The target is the ferrous iron transporter FeoA-like domain-containing protein, from bacteria.

Target sequence: MKRGLLPLTMVVPGKEVILVSITGGRGLRVRLTDMGLSEGMKLKVIHSHRRGPCIILVGGTRLILGYGMAQKILVRETITSGEDQQ

Starting antibody Fv, numbered sequentially along each chain: VH: EVQLVESGGGLVQPGGSLRLSCAASGFTFSSVKMNWVRQAPGKGLEWVSWIYEDGSEKYYADSVKGRFTISRDNAKNSLSLQMNSLRDEDTAVYYCARELFRRYYNFIDVWGQGTTVTVSS VL: DIQMTQSPSSVSASVGDRVTITCRASQGIIKFLAWYQQKPGKAPKFLIYAASKLNSGVPSRFSGSGSGTDFTLTISSLQPEDFATYYCLQTLSFPYTFGGGTKVEIK

Structure prediction before any mutation:
């Protein structure tokens, strides 16, 4: 069984994910790249609401993604190491 | 009522260590992000560190990176700051601070009364 | 790092005066900007989030505005209890950064 890809909008808040692909047209890919998003990046969903904006943390900076934009970002969950100390 | 109470401040020599604690009550501690903020005597506010709800993500000011460690124990409703290799410039009042999220934006809303750390020979 | 430049550093004003304090961010922070009031020997008190949204219980004489890089806090009619130092805080990017503070003093 293949590990599923899912839209960013379906990620449970608090999960770390890896950006796999951006569906949609060239214009959307350019906009997301200009916001600092590219394939292979790790990001953390810190707020997600059904039909509302998705807030992510990328490299210490918050990005606000509209629902429609976030639906077109495909991600996969990473394996959590269980690190809660530093 | 919502309360944050810091403890563990004191006088310490340069190069020494100190552990600050913050006891939280009146809210669901595990559901919020937490911060440490400090204020040197006669100076402005300086953000020190931040920790995610479950402790999985942490950030530090450059001035403390590698020396300070933020941690939380959600079962005990406590936030901690381990401070090692202390320097004169670490002398400050240290505040424990709660971070909320509303209408797409985060902000610090509740502060403790602070605990004083003095680093002196 | 995003630097917050707050001005003026201090202001002397009379009860009833309109007081305006500014913060300028070194790069755009959208509305990830909050305002705090601090009196000597006390912890900061939360006033405003998202540049313009008042915390519950904050008097309506306080207002905030701005987006991007330029932000203002206004006290429309200064009261005796408003003598304090005011700080802005950006929370778009780590490290979070405060402005240098504005001390409001009575004439």
């Amino acid at each position: 069984m293949k590990r599923g890809l899912l839209p960013l909008t379906m990620v449970v808040p608090g999960k770390e994910v890896i950006l796999v692909s951006i569906t949609g047209g060239r214009g959307l890919r350019v906009r997301l790249t200009d916001m600092g998003l590219s394939e292979g990046m790790k990001l953390k969903v810190i707020h997600s609401h059904r039909r509302g904006p998705c807030i992510i943390l990328v490299g210490g900076t918050r990005l606000i993604l509209g629902y429609g934009m976030a639906q077109k970002i495909l991600v996969r969950e990473t394996i959590t190491s269980g690190e809660d100390q530093q | 009522e919502v309360q944050l109470v810091e403890s563990g401040g004191g006088l310490v020599q340069p190069g020494g260590s100190l552990r600050l604690s913050c006891a939280a009550s009146g809210f669901t501690f595990s559901s919020v992000k937490m911060n440490w903020v400090r204020q040197a005597p006669g100076k402005g506010l300086e953000w020190v560190s931040w920790i995610y709800e479950d402790g999985s993500e942490k950030y530090y000011a450059d001035s403390v990176k590698g020396r300070f460690t933020i941690s939380r124990d959600n079962a005990k409703n406590s936030l901690s700051l381990q401070m090692n290799s202390l320097r004169d410039e670490d002398t400050a009042v240290y505040y424990c601070a709660r971070e909320l999220f509303r209408r797409y934006y985060n902000f610090i809303d509740v502060w403790g009364q602070g605990t004083t750390v003095t680093v002196s020979s | 790092d995003i630097q917050m430049t707050q001005s003026p550093s201090s202001v002397s004003a009379s009860v009833g005066d309109r007081v305006t304090i500014t913060c300028r961010a070194s790069q755009g922070i959208i509305k990830f900007l909050a305002w705090y009031q601090q009196k000597p020997g006390k912890a900061p008190k939360f006033l405003i989030y998202a540049a313009s949204k008042l915390n519950s219980g904050v008097p309506s004489r306080f207002s905030g505005s701005g987006s991007g890089t330029d932000f203002t806090l206004t006290i429309s009619s200064l009261q005796p209890e408003d003598f304090a130092t005011y700080y802005c805080l950006q929370t778009l990017s780590f490290p979070y950064t405060f402005g240098g503070g504005t001390k409001v003093e009575i004439k």

All structures and binding outcomes described here are computed predictions, and none has been measured.

The first mutant carries heavy Y52R in CDR-H2, and is predicted to impair binding severely relative to the starting design, which serves as the baseline. Heavy Y52 rests against target G14, K44 and I46 and hydrogen-bonds to the G14 backbone. The mutant cannot be placed reliably on the target, but losing the ring and bringing a positive charge near target K44 are both plausible costs. The baseline keeps its tyrosine.

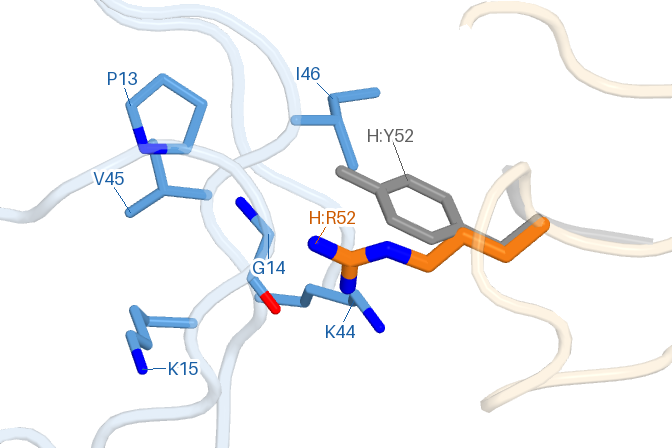
Heavy Y52R overlaid on the baseline pose near target G14, K44 and I46, with the old side chain gray, the new one orange and target residues blue. Dashes in these pictures mark polar contacts in a single prediction; the text counts only contacts that most of the models share.

Pairing heavy S56R in CDR-H2 with heavy E99R in CDR-H3 is also predicted to impair binding greatly. In the baseline, heavy S56 hydrogen-bonds to target K44, and heavy E99 forms a salt bridge with target R62. No dependable pose emerges, though each swap would set arginine beside a positive target residue, suggesting repulsion. Neither is kept.

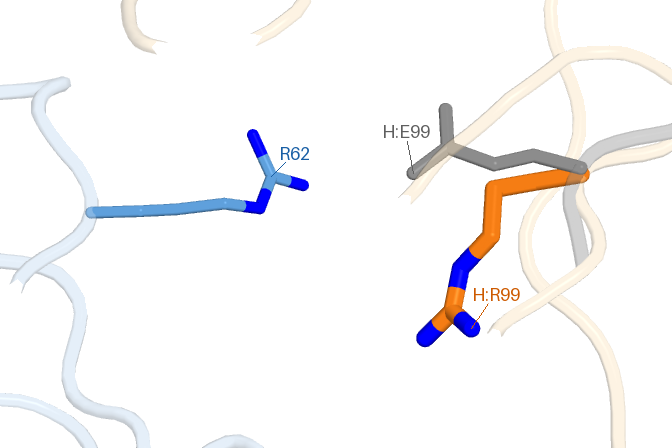
Heavy E99R overlaid on the baseline pose beside target R62.

With heavy Y59T in CDR-H2 and heavy Y104M in CDR-H3, predicted binding is sharply impaired, and the baseline stands. Heavy Y59 lies against target L57 and G60, while heavy Y104 meets target P53. Removing both rings may cost too much packing, but the mutant's placement is uncertain and the two effects cannot be separated.

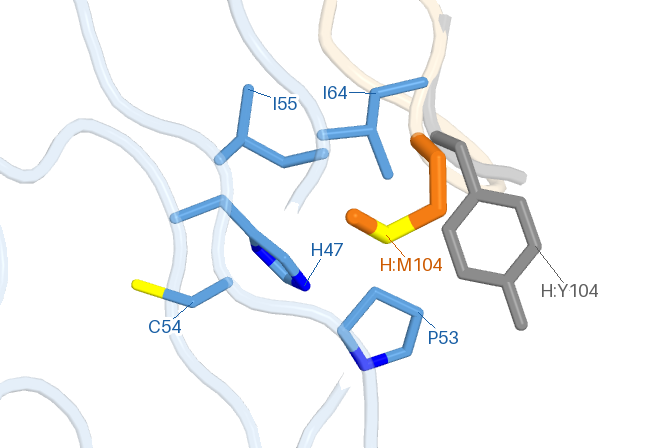
Heavy Y104M overlaid on the baseline pose near target P53, I55 and I64.

The next mutant combines heavy F101M and Y104L, both in CDR-H3, and is predicted to improve binding. Heavy M101 keeps the phenylalanine's contact with target H47 but gives up I55. Heavy L104 reaches target I55 and I64 as well as P53, which the tyrosine already touched. A branched aliphatic side chain seems to suit this nonpolar patch, although either swap could supply the gain. Both enter the baseline.

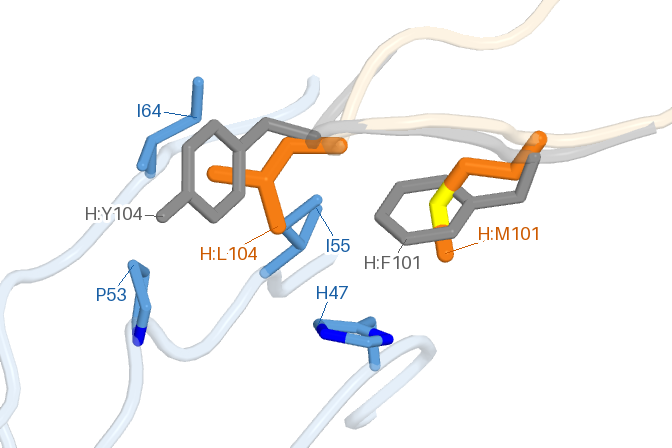
Heavy F101M and Y104L with target H47, P53, I55 and I64.

Heavy L104T, made alone, is predicted to impair binding. Threonine still touches target P53 and I55 but loses the leucine's contact with I64. It is shorter and carries a hydroxyl, so it probably covers this hydrophobic surface less well. Leucine stays.

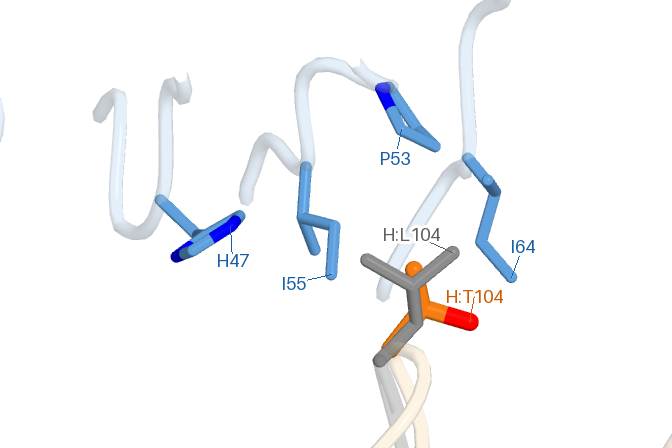
Heavy L104T with target P53, I55 and I64.

Heavy Y52S together with heavy S56G is predicted to impair binding badly, and the pair is dropped. The mutant has no trustworthy pose, leaving the old contacts as the guide. Serine is probably too small to replace the ring lying across target G14, K44 and I46, and glycine has no hydroxyl to offer target K44.

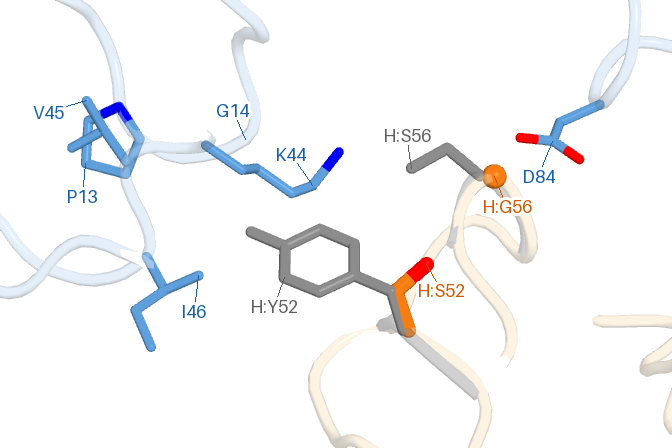
Heavy Y52S and S56G overlaid on the baseline pose near target G14, K44 and I46.

Shortening an acidic CDR-H2 side chain with heavy E57D is predicted to improve binding. In the baseline, the glutamate lies against target K44 and forms a salt bridge with it, but also sits close to the negative target E16. Aspartate keeps the packing, with neither the salt bridge nor the close approach to E16. Relief from repulsion may outweigh the lost ion pair, so a charged residue is best judged against all its neighbours. Heavy D57 joins the baseline.

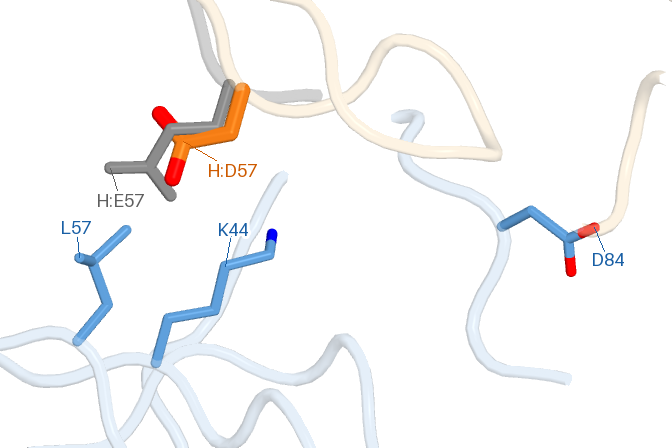
Heavy E57D with target K44 and L57.

In CDR-L3, light L92G and S93N together are predicted to impair binding severely. Light L92 leans on target R62, and their backbones share a hydrogen bond. Light S93 touches target T61 and hydrogen-bonds to it and to the target G60 backbone. The mutant's position is unresolved, but glycine may loosen the loop, and asparagine may not fit the serine's bonding geometry. The baseline is unchanged.

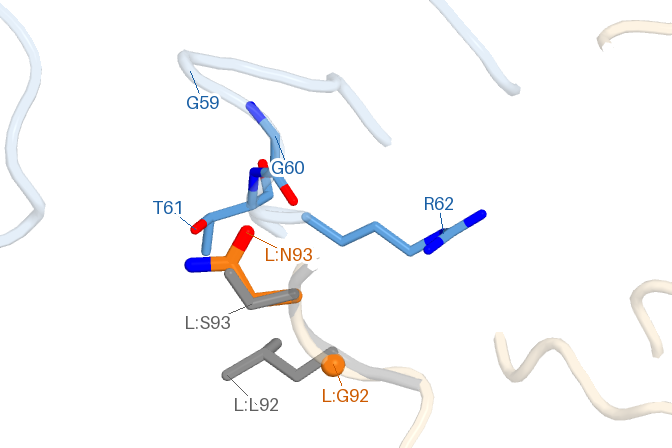
Light L92G and S93N overlaid on the baseline pose near target G60, T61 and R62.

For heavy S56H with light L92W, the prediction is again greatly impaired binding. These swaps replace the serine that bonds to target K44 and the leucine beside target R62 with bulkier rings. Crowding at either site is possible, though without a reliable pose the cause stays open. Neither swap carries forward.

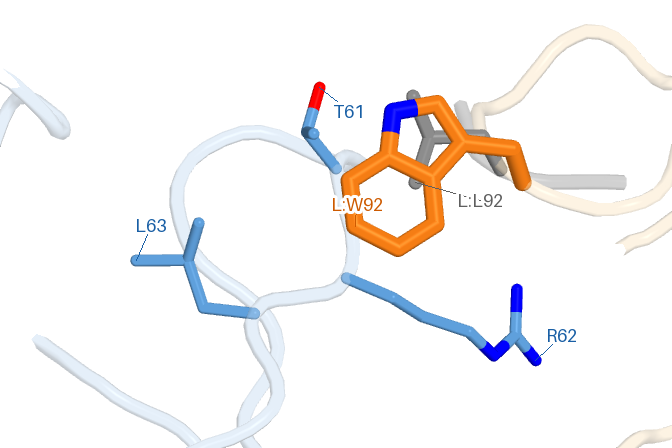
Light L92W with target T61, R62 and L63.

A mutant with heavy D57T and light L92Q is predicted to improve binding. Heavy T57 keeps the packing against target K44 and adds a hydrogen bond to it, with no charge to repel target E16. Light Q92 preserves the leucine's contacts with target R62, adds a hydrogen bond to that residue's backbone and also touches target T61. Light S93 loses its bond to the target G60 backbone. The new polar contacts appear to more than repay that loss, and both swaps pass into the baseline with the credit undivided.

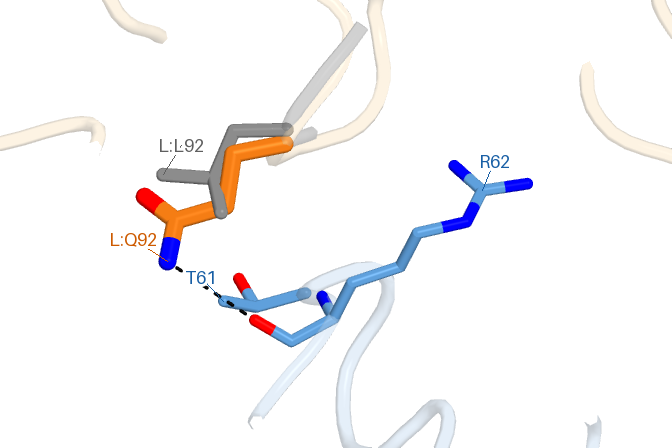
Light L92Q with target T61 and R62.

Combining heavy Y52F with heavy T57E is predicted to impair binding. Phenylalanine still covers target G14, K44 and I46, but lacks the hydroxyl that bonds to the G14 backbone. Glutamate trades the threonine's hydrogen bond for a salt bridge with target K44 and puts negative charge back near target E16. That repulsion would fit the heavy E57D result, though the missing hydroxyl may also matter. The baseline holds.

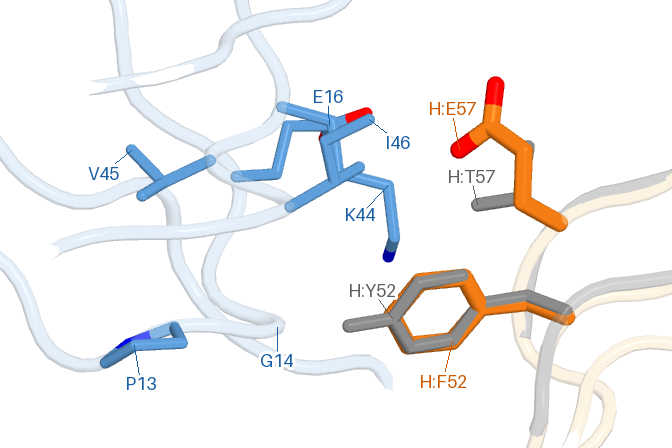
Heavy Y52F and T57E with target G14, E16, K44 and I46.

Light F94M, in CDR-L3, leaves predicted binding about the same. Like phenylalanine, methionine contacts target L57 and G60, and the backbone hydrogen bond to G60 survives. Nearby, heavy W50 takes over from heavy Y59 against target L57, while Y59 gains contact with target G59 and a bond to the G60 backbone. Light Q92 loses its contact with target T61. These shifts seem to balance, and the baseline retains phenylalanine.

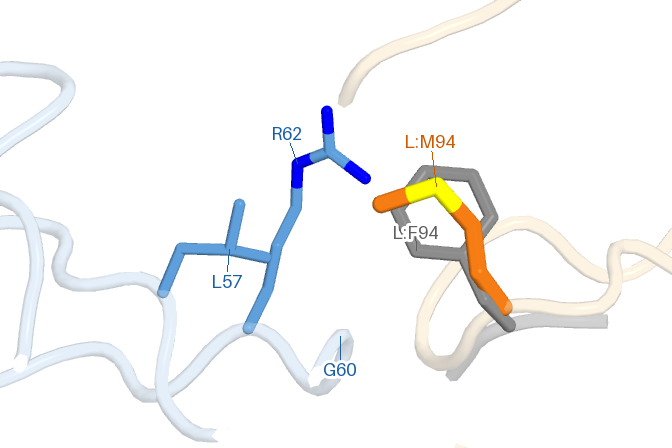
Light F94M with target L57, G60 and R62.

When heavy M101T accompanies heavy L104H, predicted binding is impaired. Threonine still meets target H47, and histidine still meets target P53, I55 and I64, so the contacts alone do not explain the result. Both new side chains are more polar and may be costlier to bury. The pair is set aside.

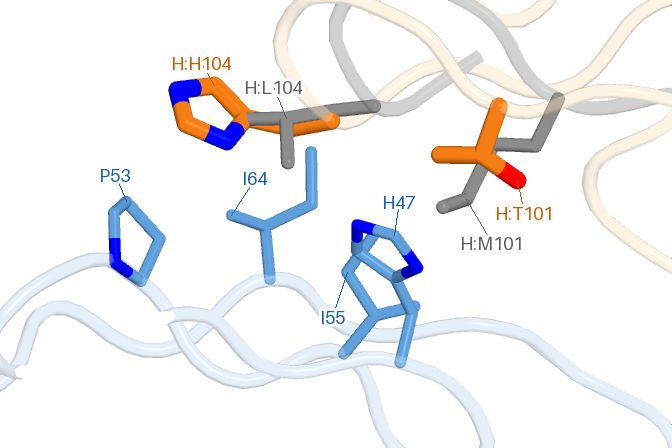
Heavy M101T and L104H with target H47, P53, I55 and I64.

Heavy Y52K plus heavy L104F is predicted to impair binding by a wide margin. Lysine loses the tyrosine's packing and hydrogen bond and puts a positive charge near target K44. Phenylalanine keeps target P53 and I55 but exchanges I64 for H47. Elsewhere, target K44 loses its bond with heavy S56 and its packing with heavy T57, and light F94 parts from target L57. Disruption around K44 would echo heavy Y52R, although the phenylalanine may contribute. Both swaps are discarded.

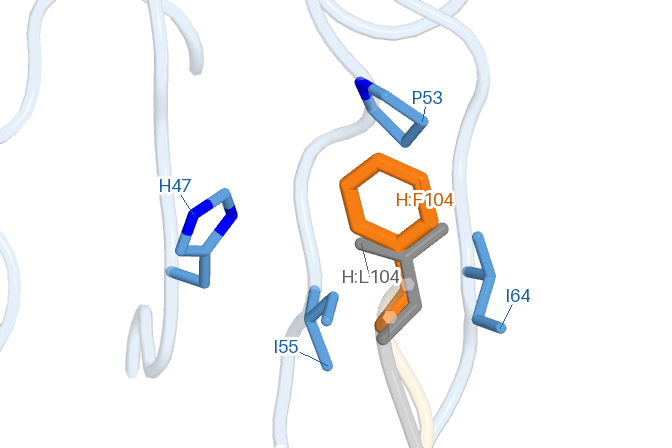
Heavy L104F with target H47, P53, I55 and I64.

Swapping in heavy N106W in CDR-H3 and light F32D in CDR-L1 is predicted to impair binding drastically. Both original residues sit against target R62, and light F32 also touches target I64. The mutant gives no credible pose. Aspartate might seem a natural partner for arginine, but it removes an aromatic surface, and tryptophan may overfill the asparagine's space. The baseline remains as it is.

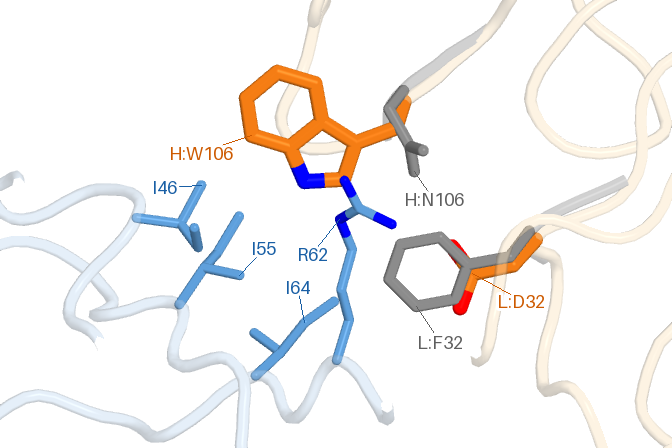
Heavy N106W and light F32D overlaid on the baseline pose near target R62 and I64.

Reversing a charge in CDR-H1 with heavy K33D makes little difference to predicted binding. Lysine only grazes target I46 and R62, and aspartate only grazes R62, which may explain the tolerance. Heavy Y59 and Y60 gain contact with target Q86, while heavy Y59 leaves target L57 and heavy Y52 loses its bond to the target G14 backbone. That bond may therefore be dispensable in some settings. The swap is not adopted.

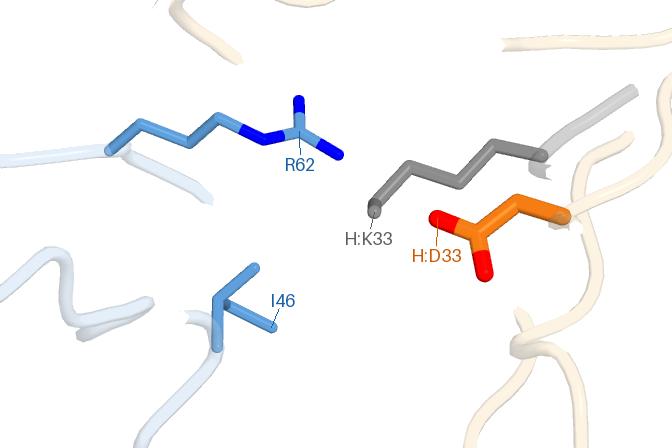
Heavy K33D with target I46 and R62.

The best design overall carries heavy E57T (by way of D57), heavy F101M, heavy Y104L and light L92Q. Together these are predicted to improve binding greatly over the start, and the interface is modelled with confidence.

Final sequence: VH: EVQLVESGGGLVQPGGSLRLSCAASGFTFSSVKMNWVRQAPGKGLEWVSWIYEDGSTKYYADSVKGRFTISRDNAKNSLSLQMNSLRDEDTAVYYCARELMRRLYNFIDVWGQGTTVTVSS VL: DIQMTQSPSSVSASVGDRVTITCRASQGIIKFLAWYQQKPGKAPKFLIYAASKLNSGVPSRFSGSGSGTDFTLTISSLQPEDFATYYCLQTQSFPYTFGGGTKVEIK

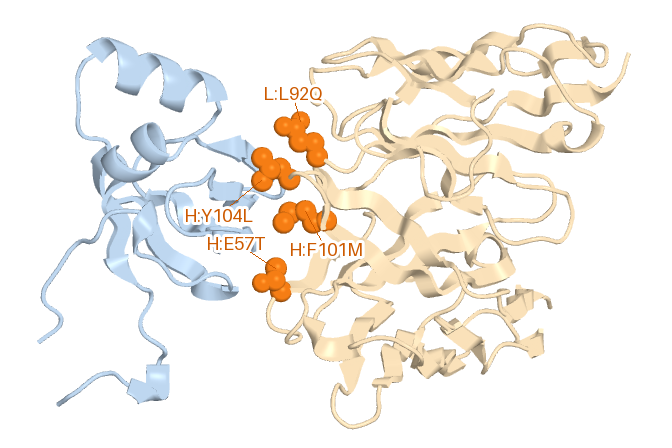
The whole final complex, with the target pale blue, the binder pale orange and the side chains that differ from the start as orange spheres.

The predictions favor a binder that surrounds target R62. Heavy E99 supplies the opposite charge, heavy N106 and light F32 provide packing, and light Y96 and the light T91 backbone add hydrogen bonds. CDR-L3 follows target G60 to R62, with glutamine at light 92 bonding to the backbone, a small hydroxyl side chain at light 93, and either phenylalanine or methionine at light 94. That residue and the aromatic heavy Y59 cover target L57 and G60.

Around target K44, the favored arrangement is tyrosine at heavy 52 with small, neutral hydrogen-bonding residues at heavy 56 and 57. Across target H47, P53, I55 and I64, it is nonpolar side chains of moderate size, methionine at heavy 101 and leucine at heavy 104, supported by heavy Y105 against I64.

The predictions argue against positive charge at heavy 52, a long acidic side chain at heavy 57 near target E16, and a short polar residue at heavy 104. Less certainly, because the swaps come in pairs, they also disfavor reversing the charge of heavy E99, removing the ring of heavy Y59 or light F32, putting tryptophan at heavy 106, and placing glycine or bulky rings at heavy 56 or light 92.